# A nanobody on the helical face of cytochrome c oxidase assembly factor 6

The surface that this nanobody covered was mostly helical, with exposed acidic side chains beside a patch of aromatic rings and arginines. It belonged to cytochrome c oxidase assembly factor 6 from Cantharellales. Every structure and every effect on binding described here came from computation, not from an experiment.

The target sequence was: MSTPVAPSREDRKRCWESRDIYFSCLDAAQVVVPGEEGTKCDAQKKAYGTDCAKSWVDYFNKRRVLAERQKATLKEVERQRLEAEAKGFRR

The starting nanobody was: QVQLQESGGGLVQAGGSLRLSCAASRSYLSAFIVNWYRQPPGMQRELVATIEFGDTTTYADSVKGRFTISRDRARNTVYLQMNSLKPEDTGVYYCNAVLFTRFSGRVYEYWGQGTQVTVSS

Computed backbone of the complex, before any changes:
């Protein structure tokens, strides 16, 4: 039985590239959670799952969801702050 | 790796038309900003047309009204339709695709090898 080959630098770069292409397709479709895009990004999703180990896919998908939701929260906090300043609140 | 291939170049008489194609392998261009550049003989490479991932298009002044950039998502191809060609349009035409990523902050840029367009008077 052969020992599994450790990922090369090129394997990691391919995984990262496929991840970023898929996530950018999700961004264009305005979908936060991987898997909720229907059929829109099928080829990118397939390449991502092929090029990245499952554990990396699970990790990156969770990281995407957290990051996108944090951005939405920060945008809303900033919007509320600017609105309050325009109305003269916040003494 | 993403690879871009241009096609559709050739020799054409002034006033004629050509359609250039940029096809991608191993990825879909739908999320990319896709540009057409050209390099006239002895000159610097110049931007000709852009199509953004939302299909907004822009054009260099010298080609506005004559050239049309478009995207066929099903065929994973971006086209440059060139009408009313002039000898000044002669040059090597390059497809360029750029992806700005939000997740990693990486920028991915790919170039084709170019296709020759020659417009005779």
């Amino acid at each position: 039985m052969s020992t599994p080959v450790a990922p090369s630098r090129e394997d990691r770069k391919r995984c990262w590239e496929s991840r970023d292409i898929y996530f950018s397709c999700l961004d264009a479709a305005q979908v936060v959670v991987p898997g909720e895009e229907g059929t829109k990004c099928d080829a990118q999703k397939k390449a991502y799952g092929t090029d990245c180990a499952k554990s990396w896919v699970d990790y990156f998908n969770k990281r995407r969801v957290l990051a996108e939701r944090q951005k939405a929260t920060l945008k809303e906090v900033e919007r509320q702050r600017l609105e309050a300043e325009a109305k003269g609140f916040r003494r | 790796q993403v690879q871009l291939q241009e096609s559709g170049g050739g020799l054409v008489q002034a006033g004629g038309s050509l359609r250039l194609s940029c096809a991608a392998s191993r990825s879909y261009l739908s999320a990319f900003i896709v540009n057409w550049y050209r390099q006239p003989p002895g000159m610097q490479r110049e931007l000709v047309a852009t199509i953004e991932f939302g299909d907004t298009t822009t054009y260099a002044d010298s080609v506005k009204g004559r050239f049309t950039i478009s995207r066929d998502r099903a065929r994973n191809t971006v086209y440059l339709q060139m009408n009313s060609l002039k000898p000044e349009d002669t040059g090597v035409y390059y497809c360029n695709a750029v992806l700005f990523t939000r997740f990693s902050g990486r920028v991915y840029e790919y170039w084709g090898q170019g296709t020759q367009v020659t417009v005779s008077s």

Numbering ran sequentially along each chain, without an antibody scheme. The binder's CDR3 loop lay along the target helix bearing Glu17, Asp20, Ile21 and Ser24, while CDR1 reached toward target Gln44. Each mutant was made from, and compared with, the best design so far, which I'll call the baseline.

## CDR3 around target Asp20

Introducing F100Y/F103P into the binder sharply lowered its predicted affinity. Binder Phe100 had only grazed target Ser24, but Phe103 had nestled among target Arg19, Phe23, Arg63 and Arg64. The mutant could not be placed reliably. Proline removed the aromatic ring and may have distorted the loop, although either replacement could have contributed.

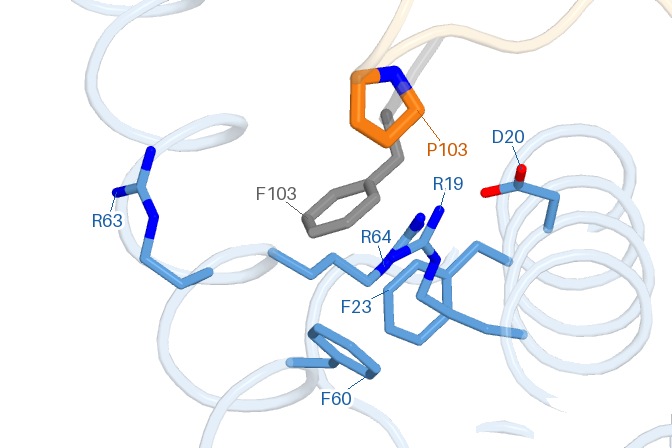
F103P is overlaid on the earlier pose, with the old side chain gray, the new one orange, and target residues, including Phe23 and Arg64, blue. The close-ups each come from a single predicted structure, whose polar contacts are dashed; the text follows the consensus of the predictions, so the two can differ.

When Y108K went into the binder, predicted affinity fell steeply. Binder Tyr108 had rested against target Glu17 and Asp20, hydrogen-bonding to the latter, and with lysine no convincing complex emerged. You might expect a positive charge to suit those acids, but it apparently could not substitute for the ring and hydroxyl.

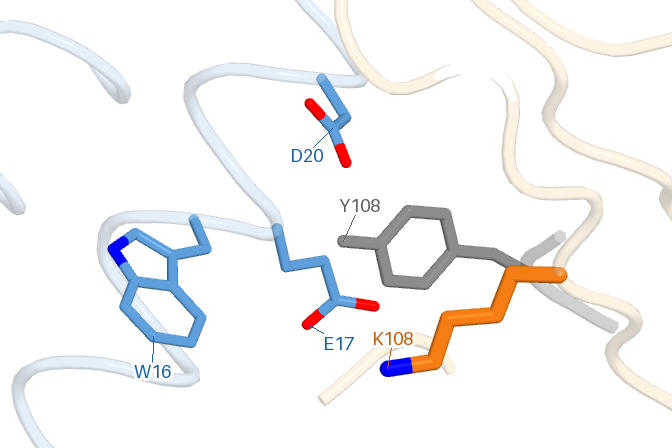
Y108K is shown beside target Trp16, Glu17 and Asp20.

Relative to the baseline, T101S was predicted to bind better. Binder Thr101 had leaned against target Asp20, and serine kept that contact while adding a hydrogen bond to it. Shedding the methyl group may have freed the hydroxyl to face the carboxylate. This mutant became the baseline.

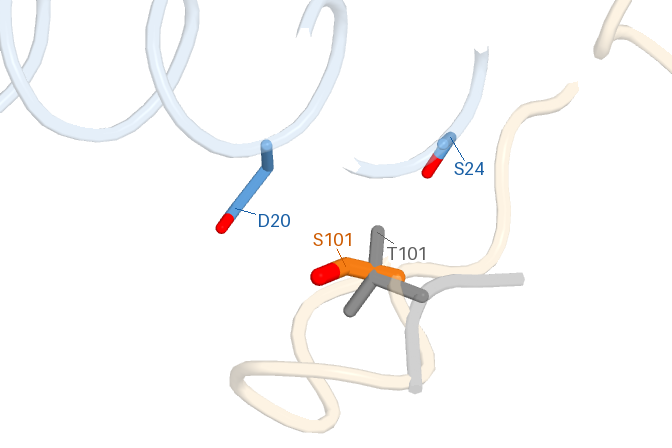
T101S is shown with target Asp20 and Ser24.

Under S101L, modelled binding was far worse. Leucine had no hydroxyl to offer target Asp20, and the binder's position became uncertain. A larger, greasy side chain probably fitted poorly against that carboxylate.

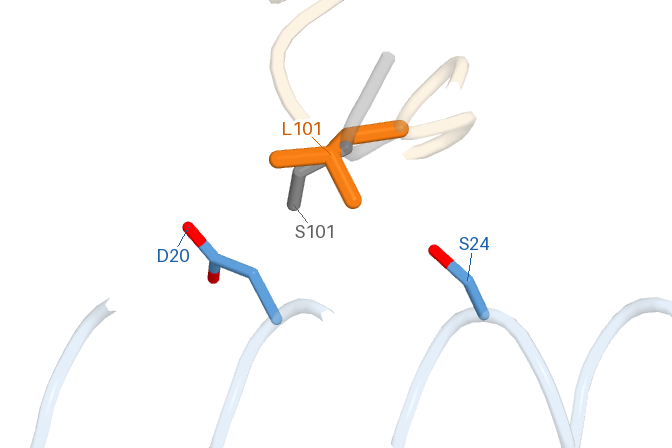
S101L appears next to target Asp20 and Ser24.

With F32L/Y108G on the binder, computed affinity decreased greatly. Binder Phe32 had touched target Ile21, and Tyr108 had covered target Glu17 and Asp20; neither replacement held a lasting contact. Other contacts shifted, with binder Arg106 leaving target Trp16 for a salt bridge to Asp20, but the gains apparently did not offset the missing rings.

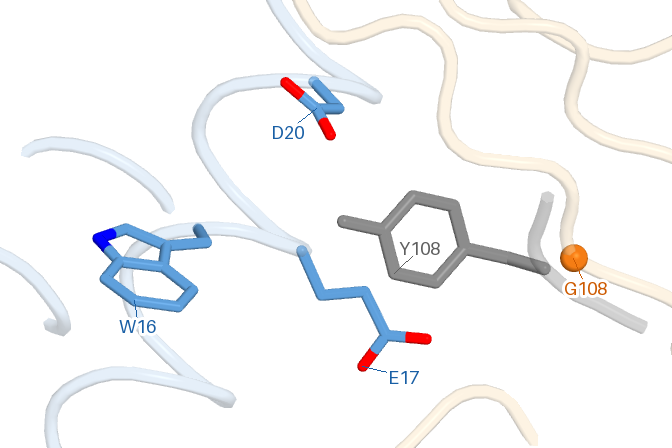
Y108G is drawn with target Trp16, Glu17 and Asp20.

## The CDR3 tip and the flank at target Glu17

Introducing A31S/F103I cut predicted affinity severely. Binder Ala31 had sat against target Ser24, and Phe103 against target Phe23 and the nearby arginines; the mutant had no dependable binding mode. Isoleucine was hydrophobic but lacked a flat face, which may have mattered, though its effect was not separated from that of A31S.

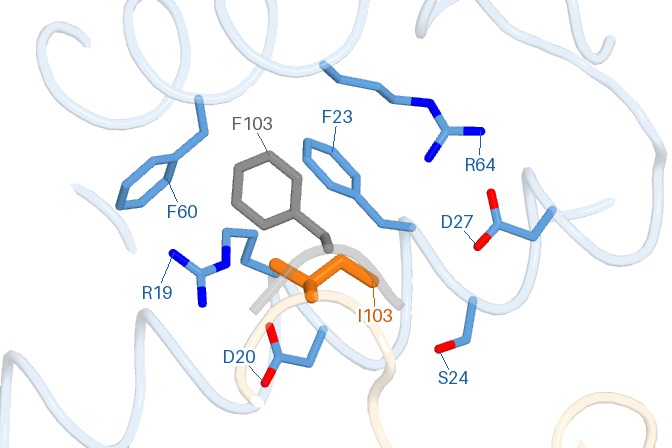
F103I is shown among target residues including Arg19, Phe23, Phe60 and Arg64.

When S104G was put into the binder, expected affinity dropped a long way. Binder Ser104 had hydrogen-bonded to target Asp20, and with glycine the complex was poorly defined. The missing hydroxyl, a floppier loop, or both could have been responsible.

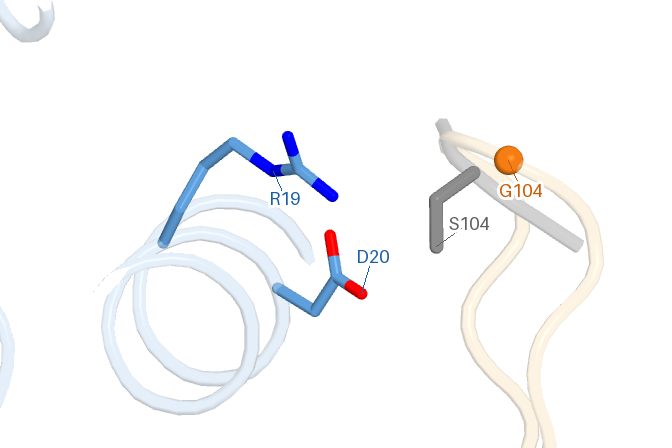
S104G appears beside target Arg19 and Asp20.

Compared with the baseline, S27T/Y110F was predicted to bind worse. Binder position 27 skimmed target Ile21 and Gln44 both before and after. Binder Phe110 still lay against target Glu17 but lacked the tyrosine's hydrogen bond to it, which was the likelier, though unproven, cause.

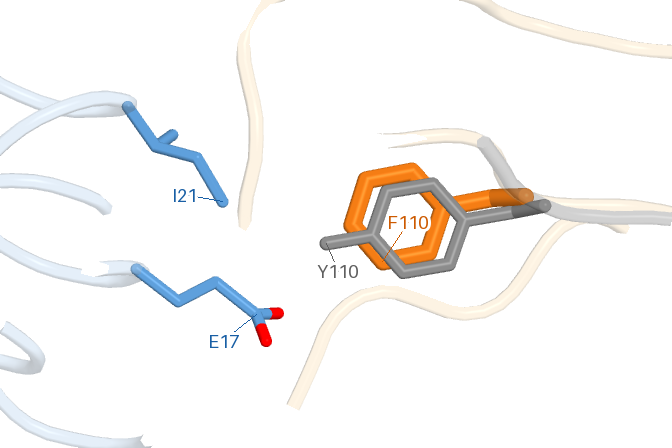
Y110F is shown with target Glu17 and Ile21.

Under F103D, computed binding was much worse. The binder's ring had fitted against target Arg19, Phe23, Arg63 and Arg64, whereas aspartate gave no credible placement. Arginines offer flat groups and hydrocarbon stems as well as charge, and this patch seemed to favor packing over an acidic partner.

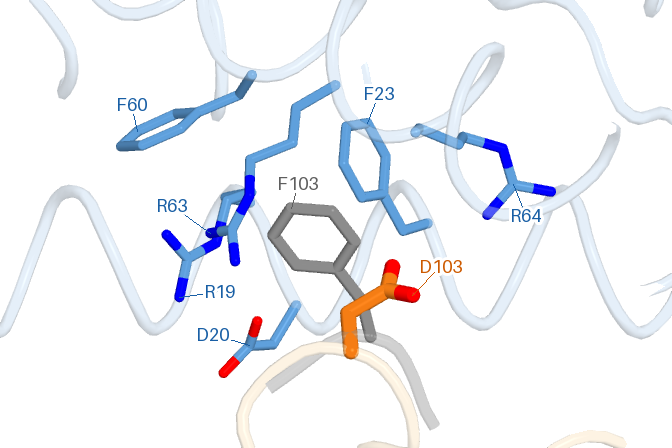
F103D is drawn amid target residues including Arg19, Phe23, Arg63 and Arg64.

With Y108L on the binder, predicted affinity decreased. Leucine kept contact with target Glu17 and reached Ile21, but gave up the tyrosine's packing and hydrogen bond with target Asp20. Binder Arg106 also parted from target Trp16. The remaining packing may explain why leucine cost less than lysine had.

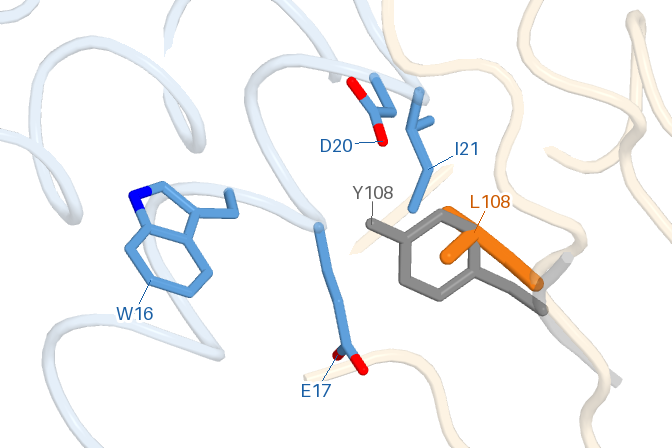
Y108L appears with target Trp16, Glu17, Asp20 and Ile21.

## Around target Ile21, Phe23 and Ser24

Introducing L99R greatly reduced modelled affinity. Binder Leu99 had lain against target Ile21 and Ser24, and with arginine the nanobody found no clear orientation. A long, charged side chain was probably hard to accommodate beside that isoleucine.

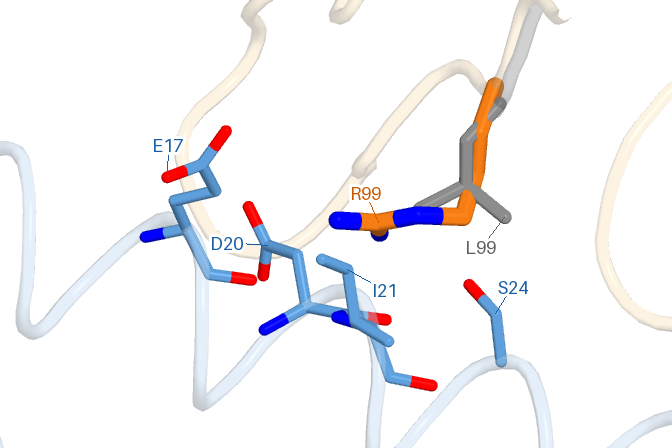
L99R is overlaid on the earlier pose near target Glu17, Asp20, Ile21 and Ser24.

When F103S/Y108R went in, predicted affinity plunged. The binder lost both the ring that met target Phe23 and the tyrosine that bonded to target Asp20, and no trustworthy arrangement remained. That agreed with the earlier single replacements at these positions.

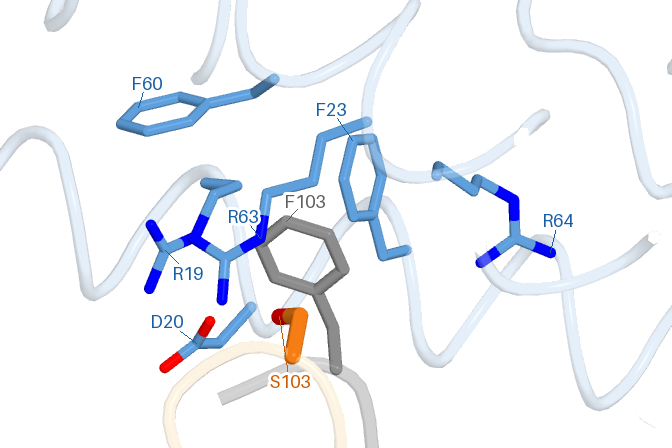
F103S is shown near target Arg19, Phe23, Arg63 and Arg64.

Against the baseline, Y28F/L99A was expected to bind far worse. Binder Tyr28 had touched target Ala43 and Gln44, and Leu99 target Ile21 and Ser24, but neither new residue stayed in contact. Binder Ser27 gained a hydrogen bond to target Gln44. Alanine may have been too short, though the lost tyrosine hydroxyl could also have mattered.

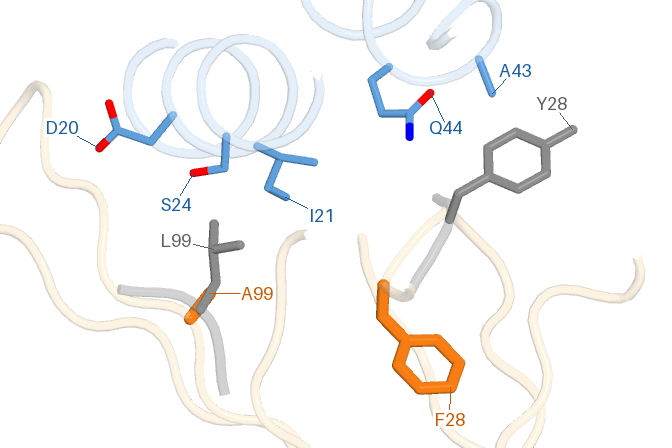
Y28F/L99A is drawn with target Ile21, Ser24, Ala43 and Gln44.

Under A31H/Y110E, predicted binding was far poorer. Binder Ala31 had met target Ser24, and Tyr110 had hydrogen-bonded to target Glu17; afterward the complex was unresolved. Histidine may have crowded the helix, and glutamate may have been repelled by Glu17.

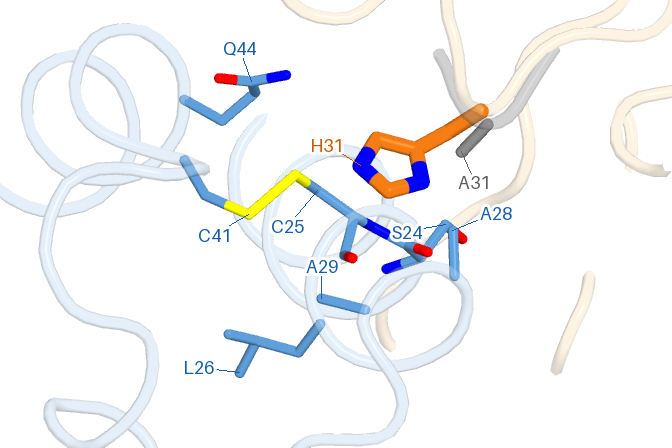
A31H is overlaid on the earlier pose near target Ser24, Cys25, Ala28 and Gln44.

With S101R on the binder, computed affinity decreased steeply. The serine's hydrogen bond to target Asp20 was gone, and no reliable fit emerged. Arginine can pair with aspartate, so this result, together with leucine's, suggested a shortage of room.

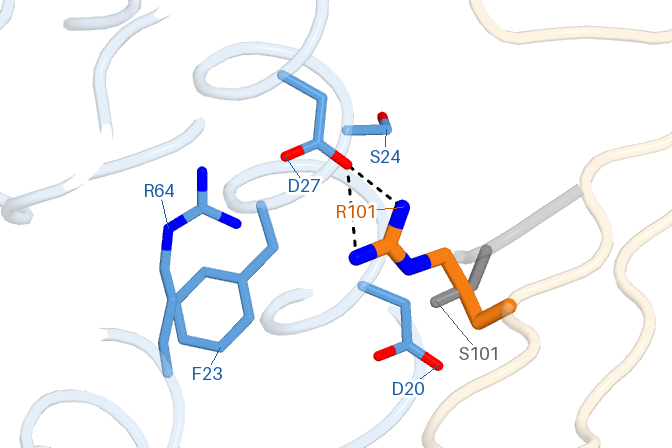
S101R appears among target Asp20, Phe23, Ser24, Asp27 and Arg64.

## CDR2 and the length of CDR3

Introducing F53S/L99V raised predicted affinity, and this mutant, still carrying T101S, became the baseline. Binder position 53 made no lasting target contact in either form, and Val99 only brushed target Ile21 and Ser24, where leucine had packed. In the binder's CDR1, Ser27 gained packing and a hydrogen bond with target Gln44, Tyr28 reached target Lys40, and Ala31 left target Ser24. The nanobody may have settled differently, but the local contacts did not explain the gain, and neither replacement could be credited alone.

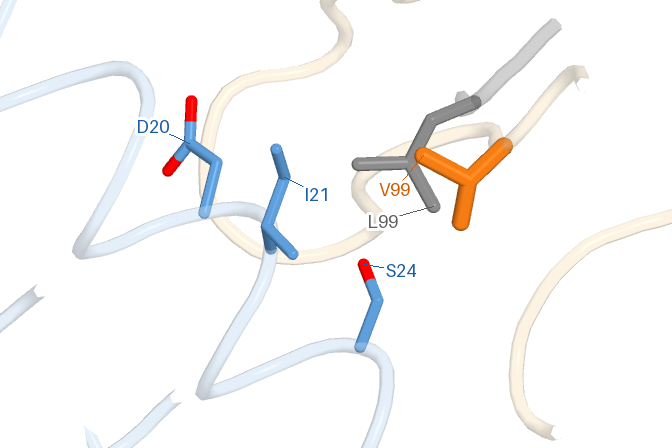
L99V is shown beside target Asp20, Ile21 and Ser24.

When F100H/Y108V was put into the binder, modelled affinity fell heavily. Binder His100 grazed target Ser24 as phenylalanine had, while Val108 touched target Glu17 and Ile21 without the tyrosine's hold on Asp20. The new CDR1 contacts also vanished. These losses presumably outweighed a salt bridge from binder Arg106 to target Asp20 and fresh packing of binder Phe103 against target Phe60.

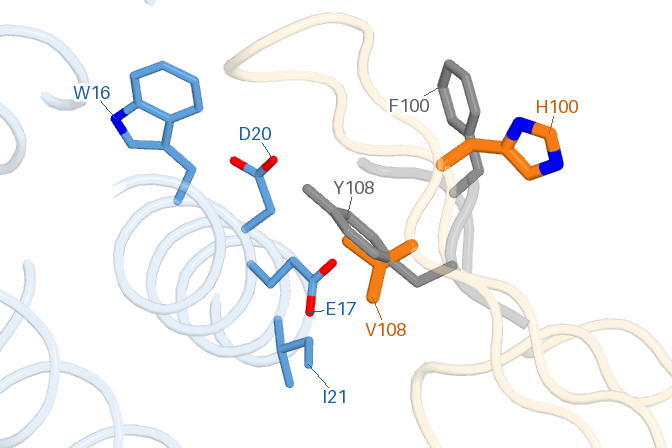
F100H/Y108V is drawn with target Trp16, Glu17, Asp20 and Ile21.

Relative to the baseline, S104Y was predicted to bind much worse. Binder Ser104 had hydrogen-bonded to target Asp20, and the tyrosine mutant could not be positioned with confidence. Its hydroxyl sat at the end of a bulky ring, probably too far out to do the serine's job.

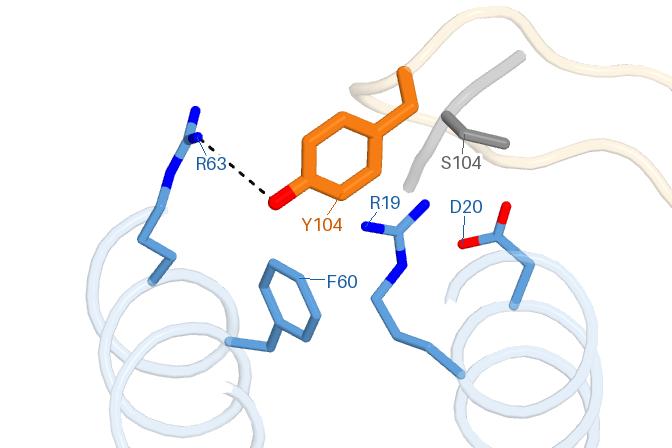
S104Y appears with target Arg19, Asp20, Phe60 and Arg63.

## The whole interface

The best design carried F53S/L99V/T101S. It was predicted to bind far better than the starting nanobody, with moderate confidence in its modelled interface.

Its sequence was: QVQLQESGGGLVQAGGSLRLSCAASRSYLSAFIVNWYRQPPGMQRELVATIESGDTTTYADSVKGRFTISRDRARNTVYLQMNSLKPEDTGVYYCNAVVFSRFSGRVYEYWGQGTQVTVSS

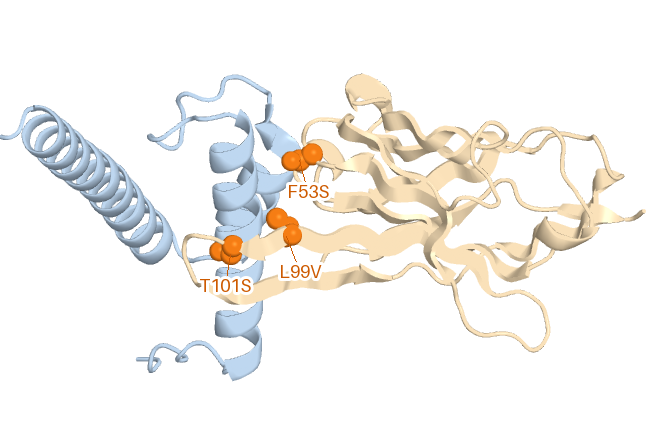
The final complex is shown with the target pale blue, the binder pale orange, and the F53S/L99V/T101S side chains as orange spheres.

So what did this target want? The predictions favored hydroxyls around target Asp20, supplied by small serines at binder positions 101 and 104 and a tyrosine at 108. They favored binder Phe103 against target Phe23 and the surrounding arginines and, less certainly, binder Tyr110 bonded to target Glu17. Near target Ile21, binder position 99 accommodated leucine or, alongside F53S, valine, while binder Ser27 and Tyr28 extended the interface to target Gln44.

The predictions disfavored bulk at binder positions 101 and 104, glycine at 104, and loss of the rings at 103 and 108. They also went against every charged side chain tried at binder positions 99, 101, 103 and 108, even where an opposite charge lay close by on the target.